A minibinder against Betabaculovirus ORF107

The binder covers a patch of Betabaculovirus ORF107 where helices and loops present tyrosines, a tryptophan and small nonpolar side chains, interspersed with polar groups. The structures and outcomes described here are all computed, and none has been measured.

Target sequence: MIYNIFLLLLVFTTTVKSHGFMLYPLARQYRCYAPQDFYWPDDGSNIQNPACKLAFQHVYRNSGSAAAQYMFVQYAEYAALAGSNYNDMQHIQQDVVPNFLCSAAADNTSTPYGDKSGISLPSDHWQTTIINDRGHTQLYYCPTVPHDPSFFQVFVTKKDFDVGTTIVTWNDLELVHEQSAVIVPNSRTVPNSEECGAFVYSIDATLPMRSKPFVVFVRWQREDPVGEGFYDCSDVVYRTKNEL

Starting binder, 73 residues: MDDYELRLVDIQGDDDDPFFLIRFRRNGEEGTMVVPARDLFDRLLRRGFTPEEIEEFLRENVDEEFLRRYLRR

Here is the predicted structure of the unmutated complex.
């Protein structure tokens, strides 16, 4: 009887929240946060990027200016709790992040994560990262608090997906890479290094060819009974030699 | 925005990722800002204050001049 109480207390003492976002390719929500143009006027009318403006105004109409600002300001908490079954992808897809994948399923202010649904909206105006590599691509994830053991899954949208007209669903994605978390020191050779602290997670992926803008969808998954996972969309496009 | 007013309304979010909820007024129009407070909380937590003590201190001591400086950084 007393022995079981001690086991429960030990479980409580190990719970720590984490935070993070895709550093390269830069997370979609971070690109909306970075200009700092969403504070005034309250209705988001000064937001310069049309996709970020639509995202803000979507949440603004439903929940007001504070909720819409929170969607951008909380750029490192695009998260959902999987519990102990974090290795069961059917569970992830049906129960944990069933919809609004770019928002980690945060679709209303009743959730602990607020309404982030604006980031999942289709648009032709999401700002892209231009990638030059064909095949092997070095990605980086910025943790505010690193957590191990953990792992990454890298998905990309399928060849025919159109980010301008369609919300990302699991059926639109293909898994292209999976690895355990690998922490390395941040350095000036890391793209967007100024946006992150002393350490980054390094992700060595192979991305397929695409002829139009596509989405890199990254899951960072803690391996514990709480099973906190982070879900980021990054918008990317390959540089074409003929356009230069 | 030389002619605007600022007031802290609330502190929201988790202890490890808190946010200021700020009411502001400019030219008769009112607005709200949600601004990260994590670096300030981390600094005070490292000095040994509890989250309750930090919230009480900020409610009593964060005024318009503090907010103007904080938002400028």

At the outset, the binder's third strand makes backbone hydrogen bonds to target Tyr39, Asp42 and Gln69. Its second strand reaches target Trp40, Tyr70, Val73 and Gln74, while an acidic binder loop meets target Lys17 and His19. Each step makes a change to the reference, the best design so far, and is ranked against it.

1. Val35Leu lengthens a side chain on the binder's third strand that rests against target Tyr39. The design ranks about the same. Leucine keeps the contact, so the tyrosine seems to accept either aliphatic partner, with no reward for the extra carbon. Valine stays.

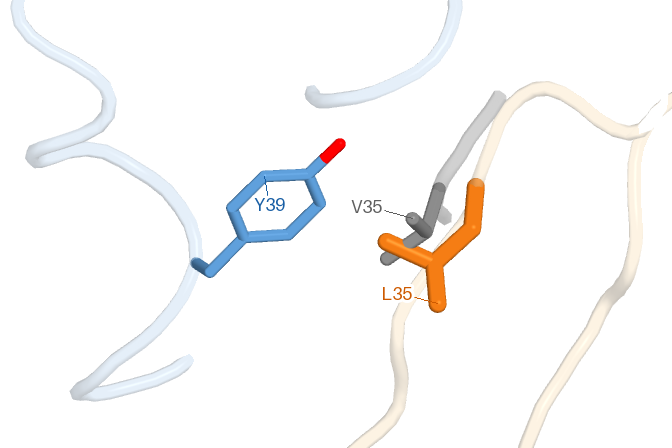
Val35Leu beside target Tyr39, with the old side chain in gray, the new one in orange and the target in blue. Throughout, dashed lines are the polar contacts of just the one model drawn; the description keeps to bonds found in a majority of the models.

2. Thr32Asn alters a residue of the same strand whose backbone hydrogen bonds to target Asp42 and Gln69. The ranking is essentially unchanged. Asparagine keeps the bond to Gln69, loses the one to Asp42 and touches target Ala66, a trade that may simply balance out. Threonine is retained.

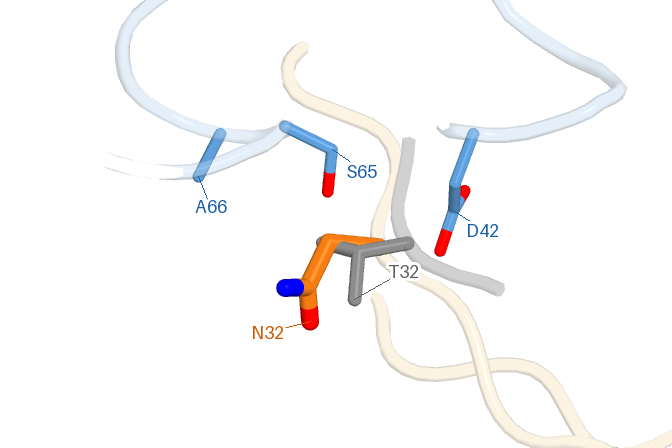
Thr32Asn with target Asp42, Ser65 and Ala66.

3. Val34Ser replaces a third-strand residue that lies against target Ala66 and Gln69, with backbone hydrogen bonds to target Tyr39 and Gln69. This ranks far worse, and valine stays. The binder can no longer be placed reliably, so there are no new contacts to read. Serine is smaller, polar and less inclined to form a strand, and probably cannot supply the fit that supports those bonds.

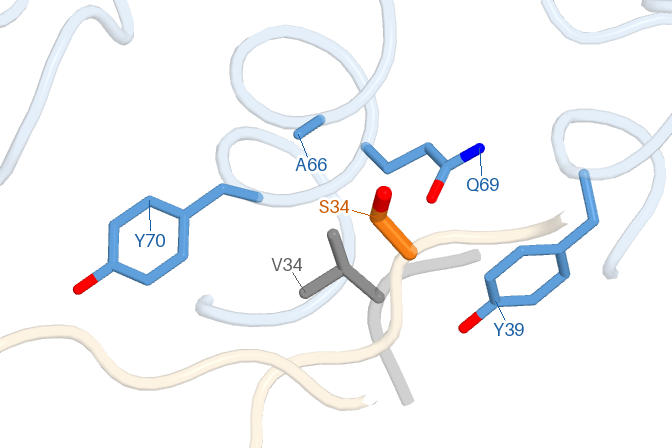
Val34Ser with target Tyr39, Ala66, Gln69 and Tyr70.

4. Asp16Glu extends an acidic residue in the binder's loop that touches target His19. There is no appreciable change in rank. Glutamate only grazes target Val16, Lys17 and His19, suggesting that the longer reach finds no firm partner. The change is dropped.

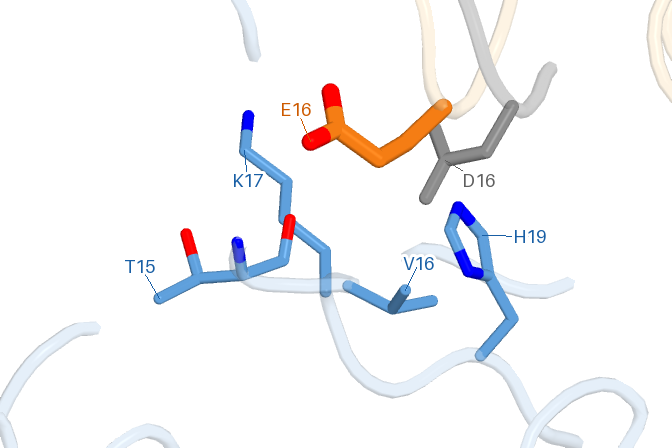
Asp16Glu near target Thr15, Val16, Lys17 and His19.

5. Phe19Gln exchanges the ring on the binder's second strand, which sits against target Tyr70, Val73 and Gln74, for an amide. The result ranks worse and is set aside. No dependable binding arrangement is predicted. A polar amide is likely a poor cover for the largely nonpolar surface of Tyr70 and Val73.

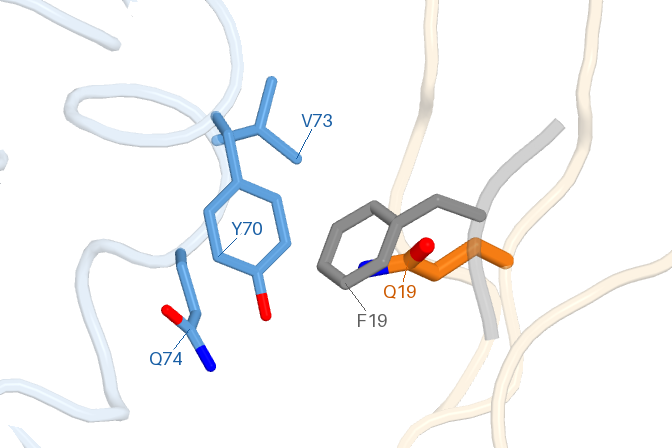
Phe19Gln with target Tyr70, Val73 and Gln74.

6. Gln12Leu changes a residue on the binder's first strand that has no consistent contact with the target. The design ranks far better and becomes the reference. Leucine settles against target Tyr70. In the binder's first helix, Asp39 gains a hydrogen bond to target Tyr33, and Arg43 both touches and hydrogen bonds to target Gln36, although binder Phe24 leaves target Trp40. Covering the tyrosine may help, but the gain could also come from better seating of the whole binder.

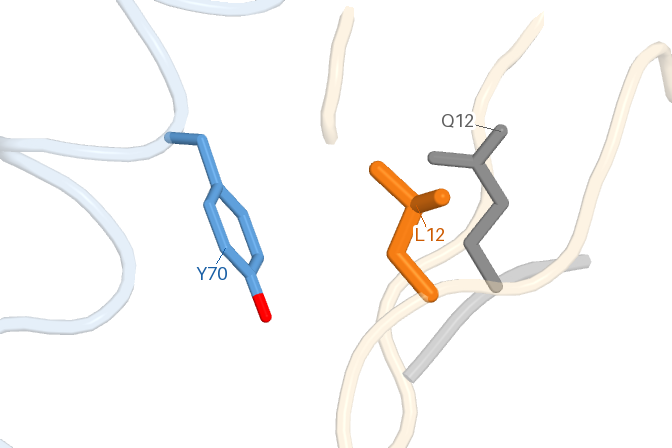
Gln12Leu beside target Tyr70.

7. Leu12Arg puts a long, charged side chain in place of the leucine against target Tyr70. The two designs rank about level, and leucine is kept. Arginine only brushes the ring. Binder Phe24 and Arg47 pick up target Trp40 and binder Val35 picks up target Tyr39, while binder Val34 and Arg43 lose packing with target Val73 and Gln36, respectively. Close contact with Tyr70 thus seems dispensable here, and the contacts do not fully explain why both residues outdo glutamine.

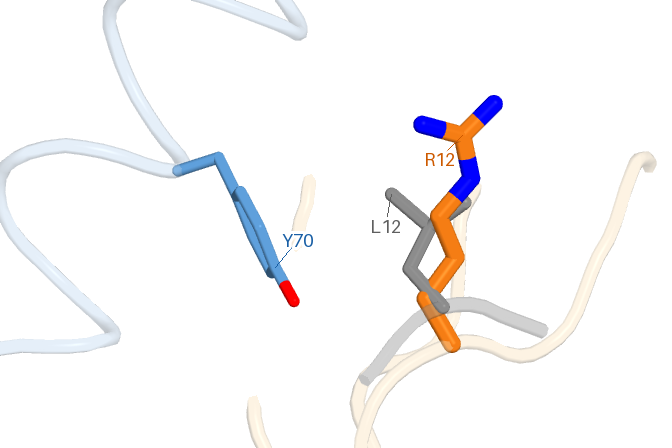
Leu12Arg beside target Tyr70.

8. Val34Ile adds one carbon to the binder's valine, which in this reference touches target Ala66, Gln69 and Val73 and retains both backbone hydrogen bonds. The ranking is far worse, so valine remains. The prediction yields no trustworthy placement. Since isoleucine is also hydrophobic, branched and well suited to a strand, the likely problem is lack of room against the target helix.

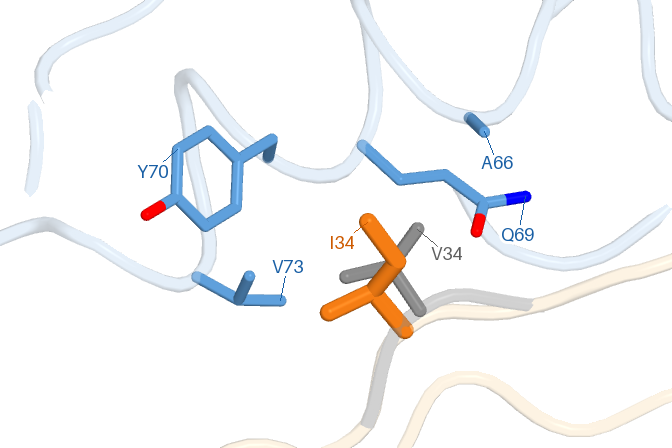
Val34Ile with target Ala66, Gln69, Tyr70 and Val73.

9. Val34Asn places an amide at that same binder position, facing target Ala66, Gln69 and Val73. It ranks far worse and is discarded. Again the binder's position is uncertain. Taken with serine and isoleucine, this suggests a snug site that needs both the size and the nonpolar character of valine.

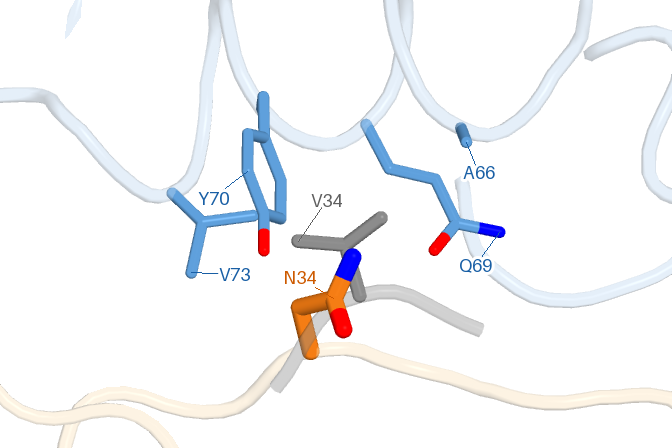
Val34Asn with target Ala66, Gln69, Tyr70 and Val73.

10. Arg43Gln shortens and neutralizes a residue in the binder's first helix that touches and hydrogen bonds to target Gln36. This design ranks better and takes over as the reference. Glutamine keeps the hydrogen bond and leans against target Tyr39. Binder Phe24 regains target Trp40, binder Val35 regains target Tyr39, and binder Arg38 bonds to target Tyr33. Binder Val34, meanwhile, loses its bond to Tyr39 and its contact with target Val73. The shorter side chain may let the helix sit more comfortably against the tyrosines.

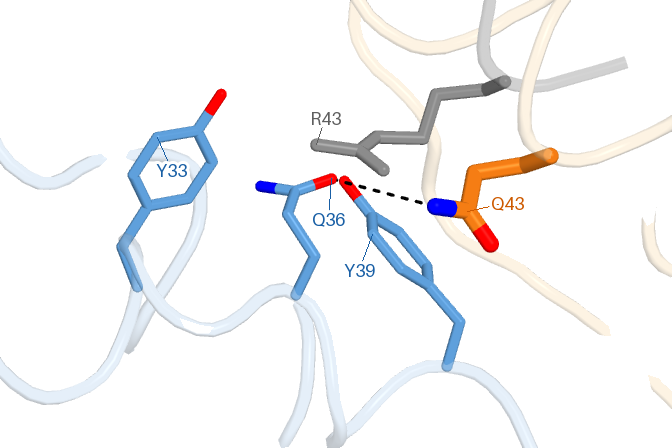
Arg43Gln with target Tyr33, Gln36 and Tyr39.

11. Phe19Met swaps the binder's ring against target Tyr70, Val73 and Gln74 for a flexible, nonpolar chain. The rank holds roughly steady. Methionine reaches all three residues, and binder Asp39 adds a hydrogen bond to target Gln36. Given the result with glutamine, hydrophobicity appears to matter more than aromaticity. The reference keeps phenylalanine.

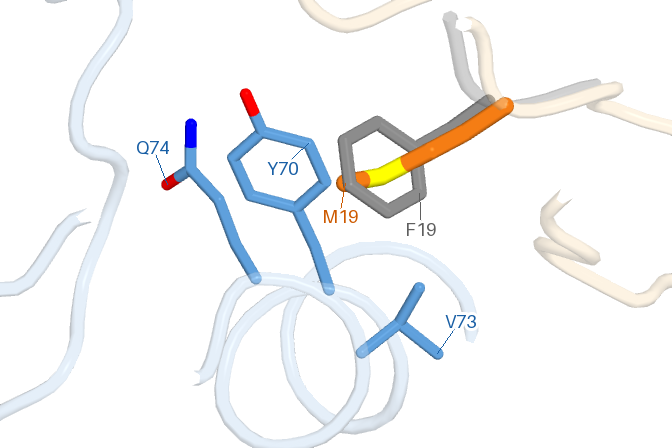
Phe19Met with target Tyr70, Val73 and Gln74.

12. Arg69Lys exchanges one basic residue for another in the binder's third helix, where arginine makes no lasting target contact. It makes no real difference to the ranking. Lysine finds no steady partner either, as one would expect away from the interface, and is not carried forward.

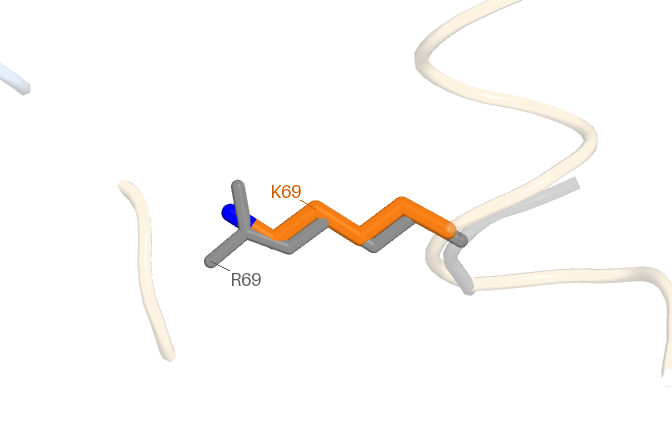
Arg69Lys, with the old binder laid onto the new pose and no target residue close enough to draw.

13. Asp39Asn removes the charge from a residue in the binder's first helix that lies against target Tyr33 and Tyr39 and hydrogen bonds to both. The design ranks worse, so aspartate stays. Of those contacts, asparagine keeps only the bond to Tyr33. Binder Arg38 loses its own bond to that tyrosine, and binder Val34 recovers its backbone bond to Tyr39. A carboxylate is a stronger acceptor than an amide, which probably suits it better to a pair of tyrosine hydroxyls.

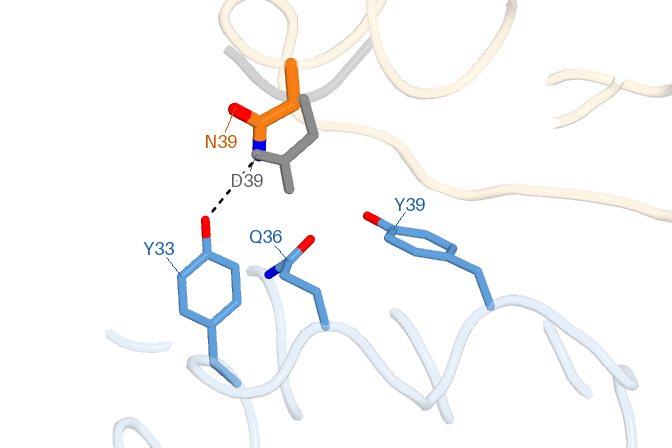
Asp39Asn with target Tyr33, Gln36 and Tyr39.

14. Phe19Leu puts a branched aliphatic side chain where the binder's ring meets target Tyr70, Val73 and Gln74. It ranks on a par with the reference. Leucine keeps Tyr70 and Val73 but misses Gln74, and binder Asp39 again bonds to target Gln36. Covering the two more hydrophobic residues appears to be enough. Phenylalanine is retained.

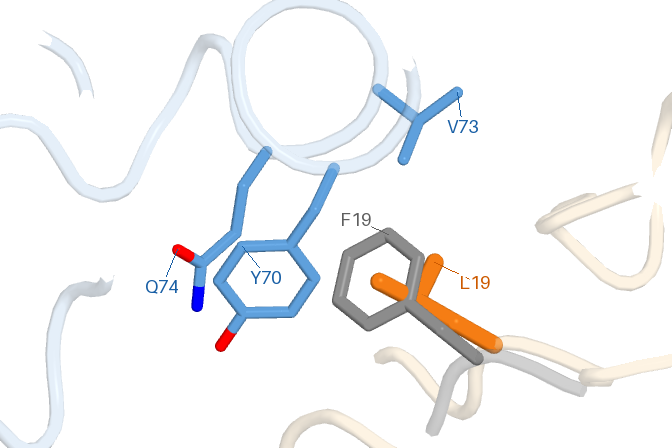
Phe19Leu with target Tyr70, Val73 and Gln74.

15. Asp15Trp brings a large aromatic residue into the binder's acidic loop, replacing an aspartate with no regular target contact. The outcome is a far worse rank, and the change is rejected. Tryptophan meets target Thr14 and the binder shifts. Binder Asp14 trades its hydrogen bond to target His19 for a salt bridge with target Lys17, which binder Asp16 also touches, and binder Val34 regains its bond to target Tyr39. Binder Glu29 loses its bond to target Trp40, and binder Pro36 leaves target Val73. The new ring may draw the binder out of a better arrangement, though losing the aspartate could also alter the loop.

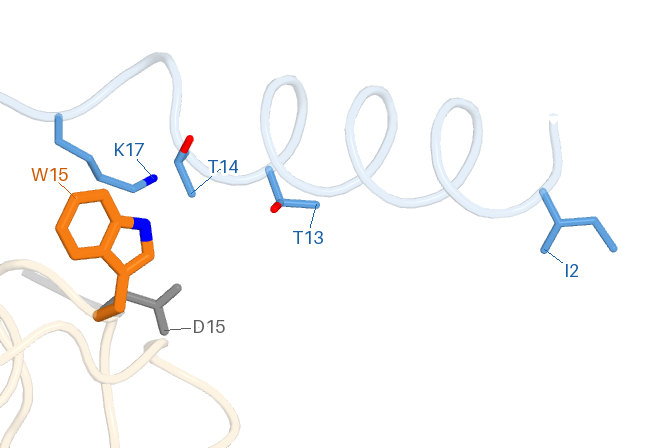
Asp15Trp with target Ile2, Thr13, Thr14 and Lys17.

16. Arg69Val replaces the arginine in the binder's third helix, which has no stable target contact, with a small nonpolar residue. The ranking hardly moves. Valine also forms no persistent contact, so neither charge nor length seems important here. Arginine stays.

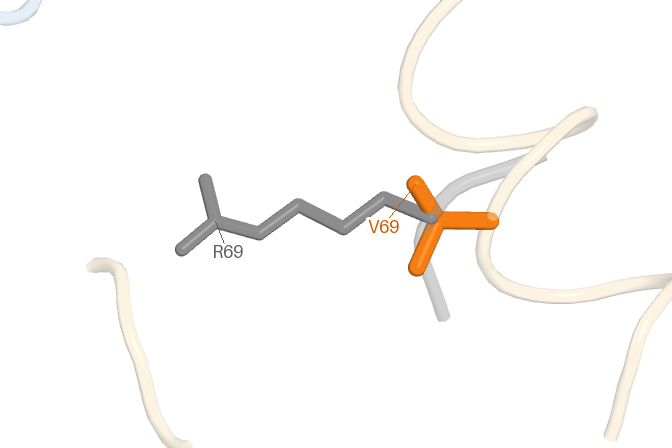
Arg69Val, with the old binder laid onto the new pose and no target residue near enough to show.

The best design overall is Gln12Leu/Arg43Gln, which ranks far better than the start and has a confidently predicted interface.

Final binder: MDDYELRLVDILGDDDDPFFLIRFRRNGEEGTMVVPARDLFDQLLRRGFTPEEIEEFLRENVDEEFLRRYLRR

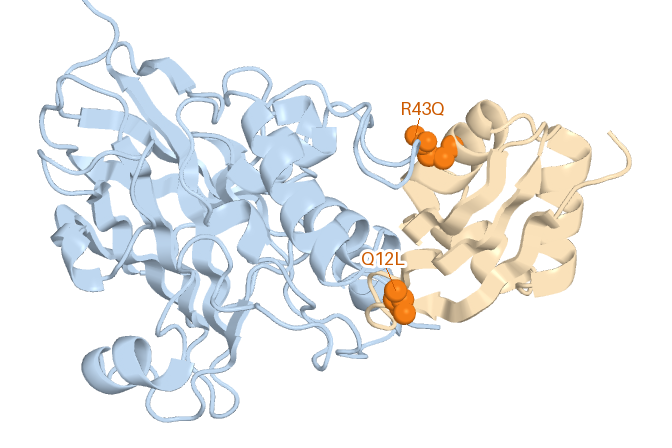
The final complex, with the target in pale blue, the binder in pale orange and the Gln12Leu/Arg43Gln side chains as orange spheres.

The predictions favor a binder that holds its third strand against the target helix carrying Ala66 and Gln69. Binder position 34 is the most demanding of those tested: it needs valine, and serine, asparagine and isoleucine are all to be avoided. Binder position 19 wants a nonpolar side chain over target Tyr70 and Val73, with phenylalanine, methionine and leucine all serving. At binder position 12, leucine is favored over glutamine, and arginine does about as well as leucine.

In the binder's first helix, the predictions favor aspartate at position 39 to bond with target Tyr33 and Tyr39, and glutamine over arginine at position 43, beside target Gln36 and Tyr39. Binder Phe24, Glu29 and Arg47 surround target Trp40, but their roles are untested. Binder positions 16, 32, 35 and 69 tolerate the changes tried without gaining from them. Beyond disturbing Val34, the things to avoid are an amide at binder position 19 or 39 and a bulky tryptophan at position 15 of the acidic loop.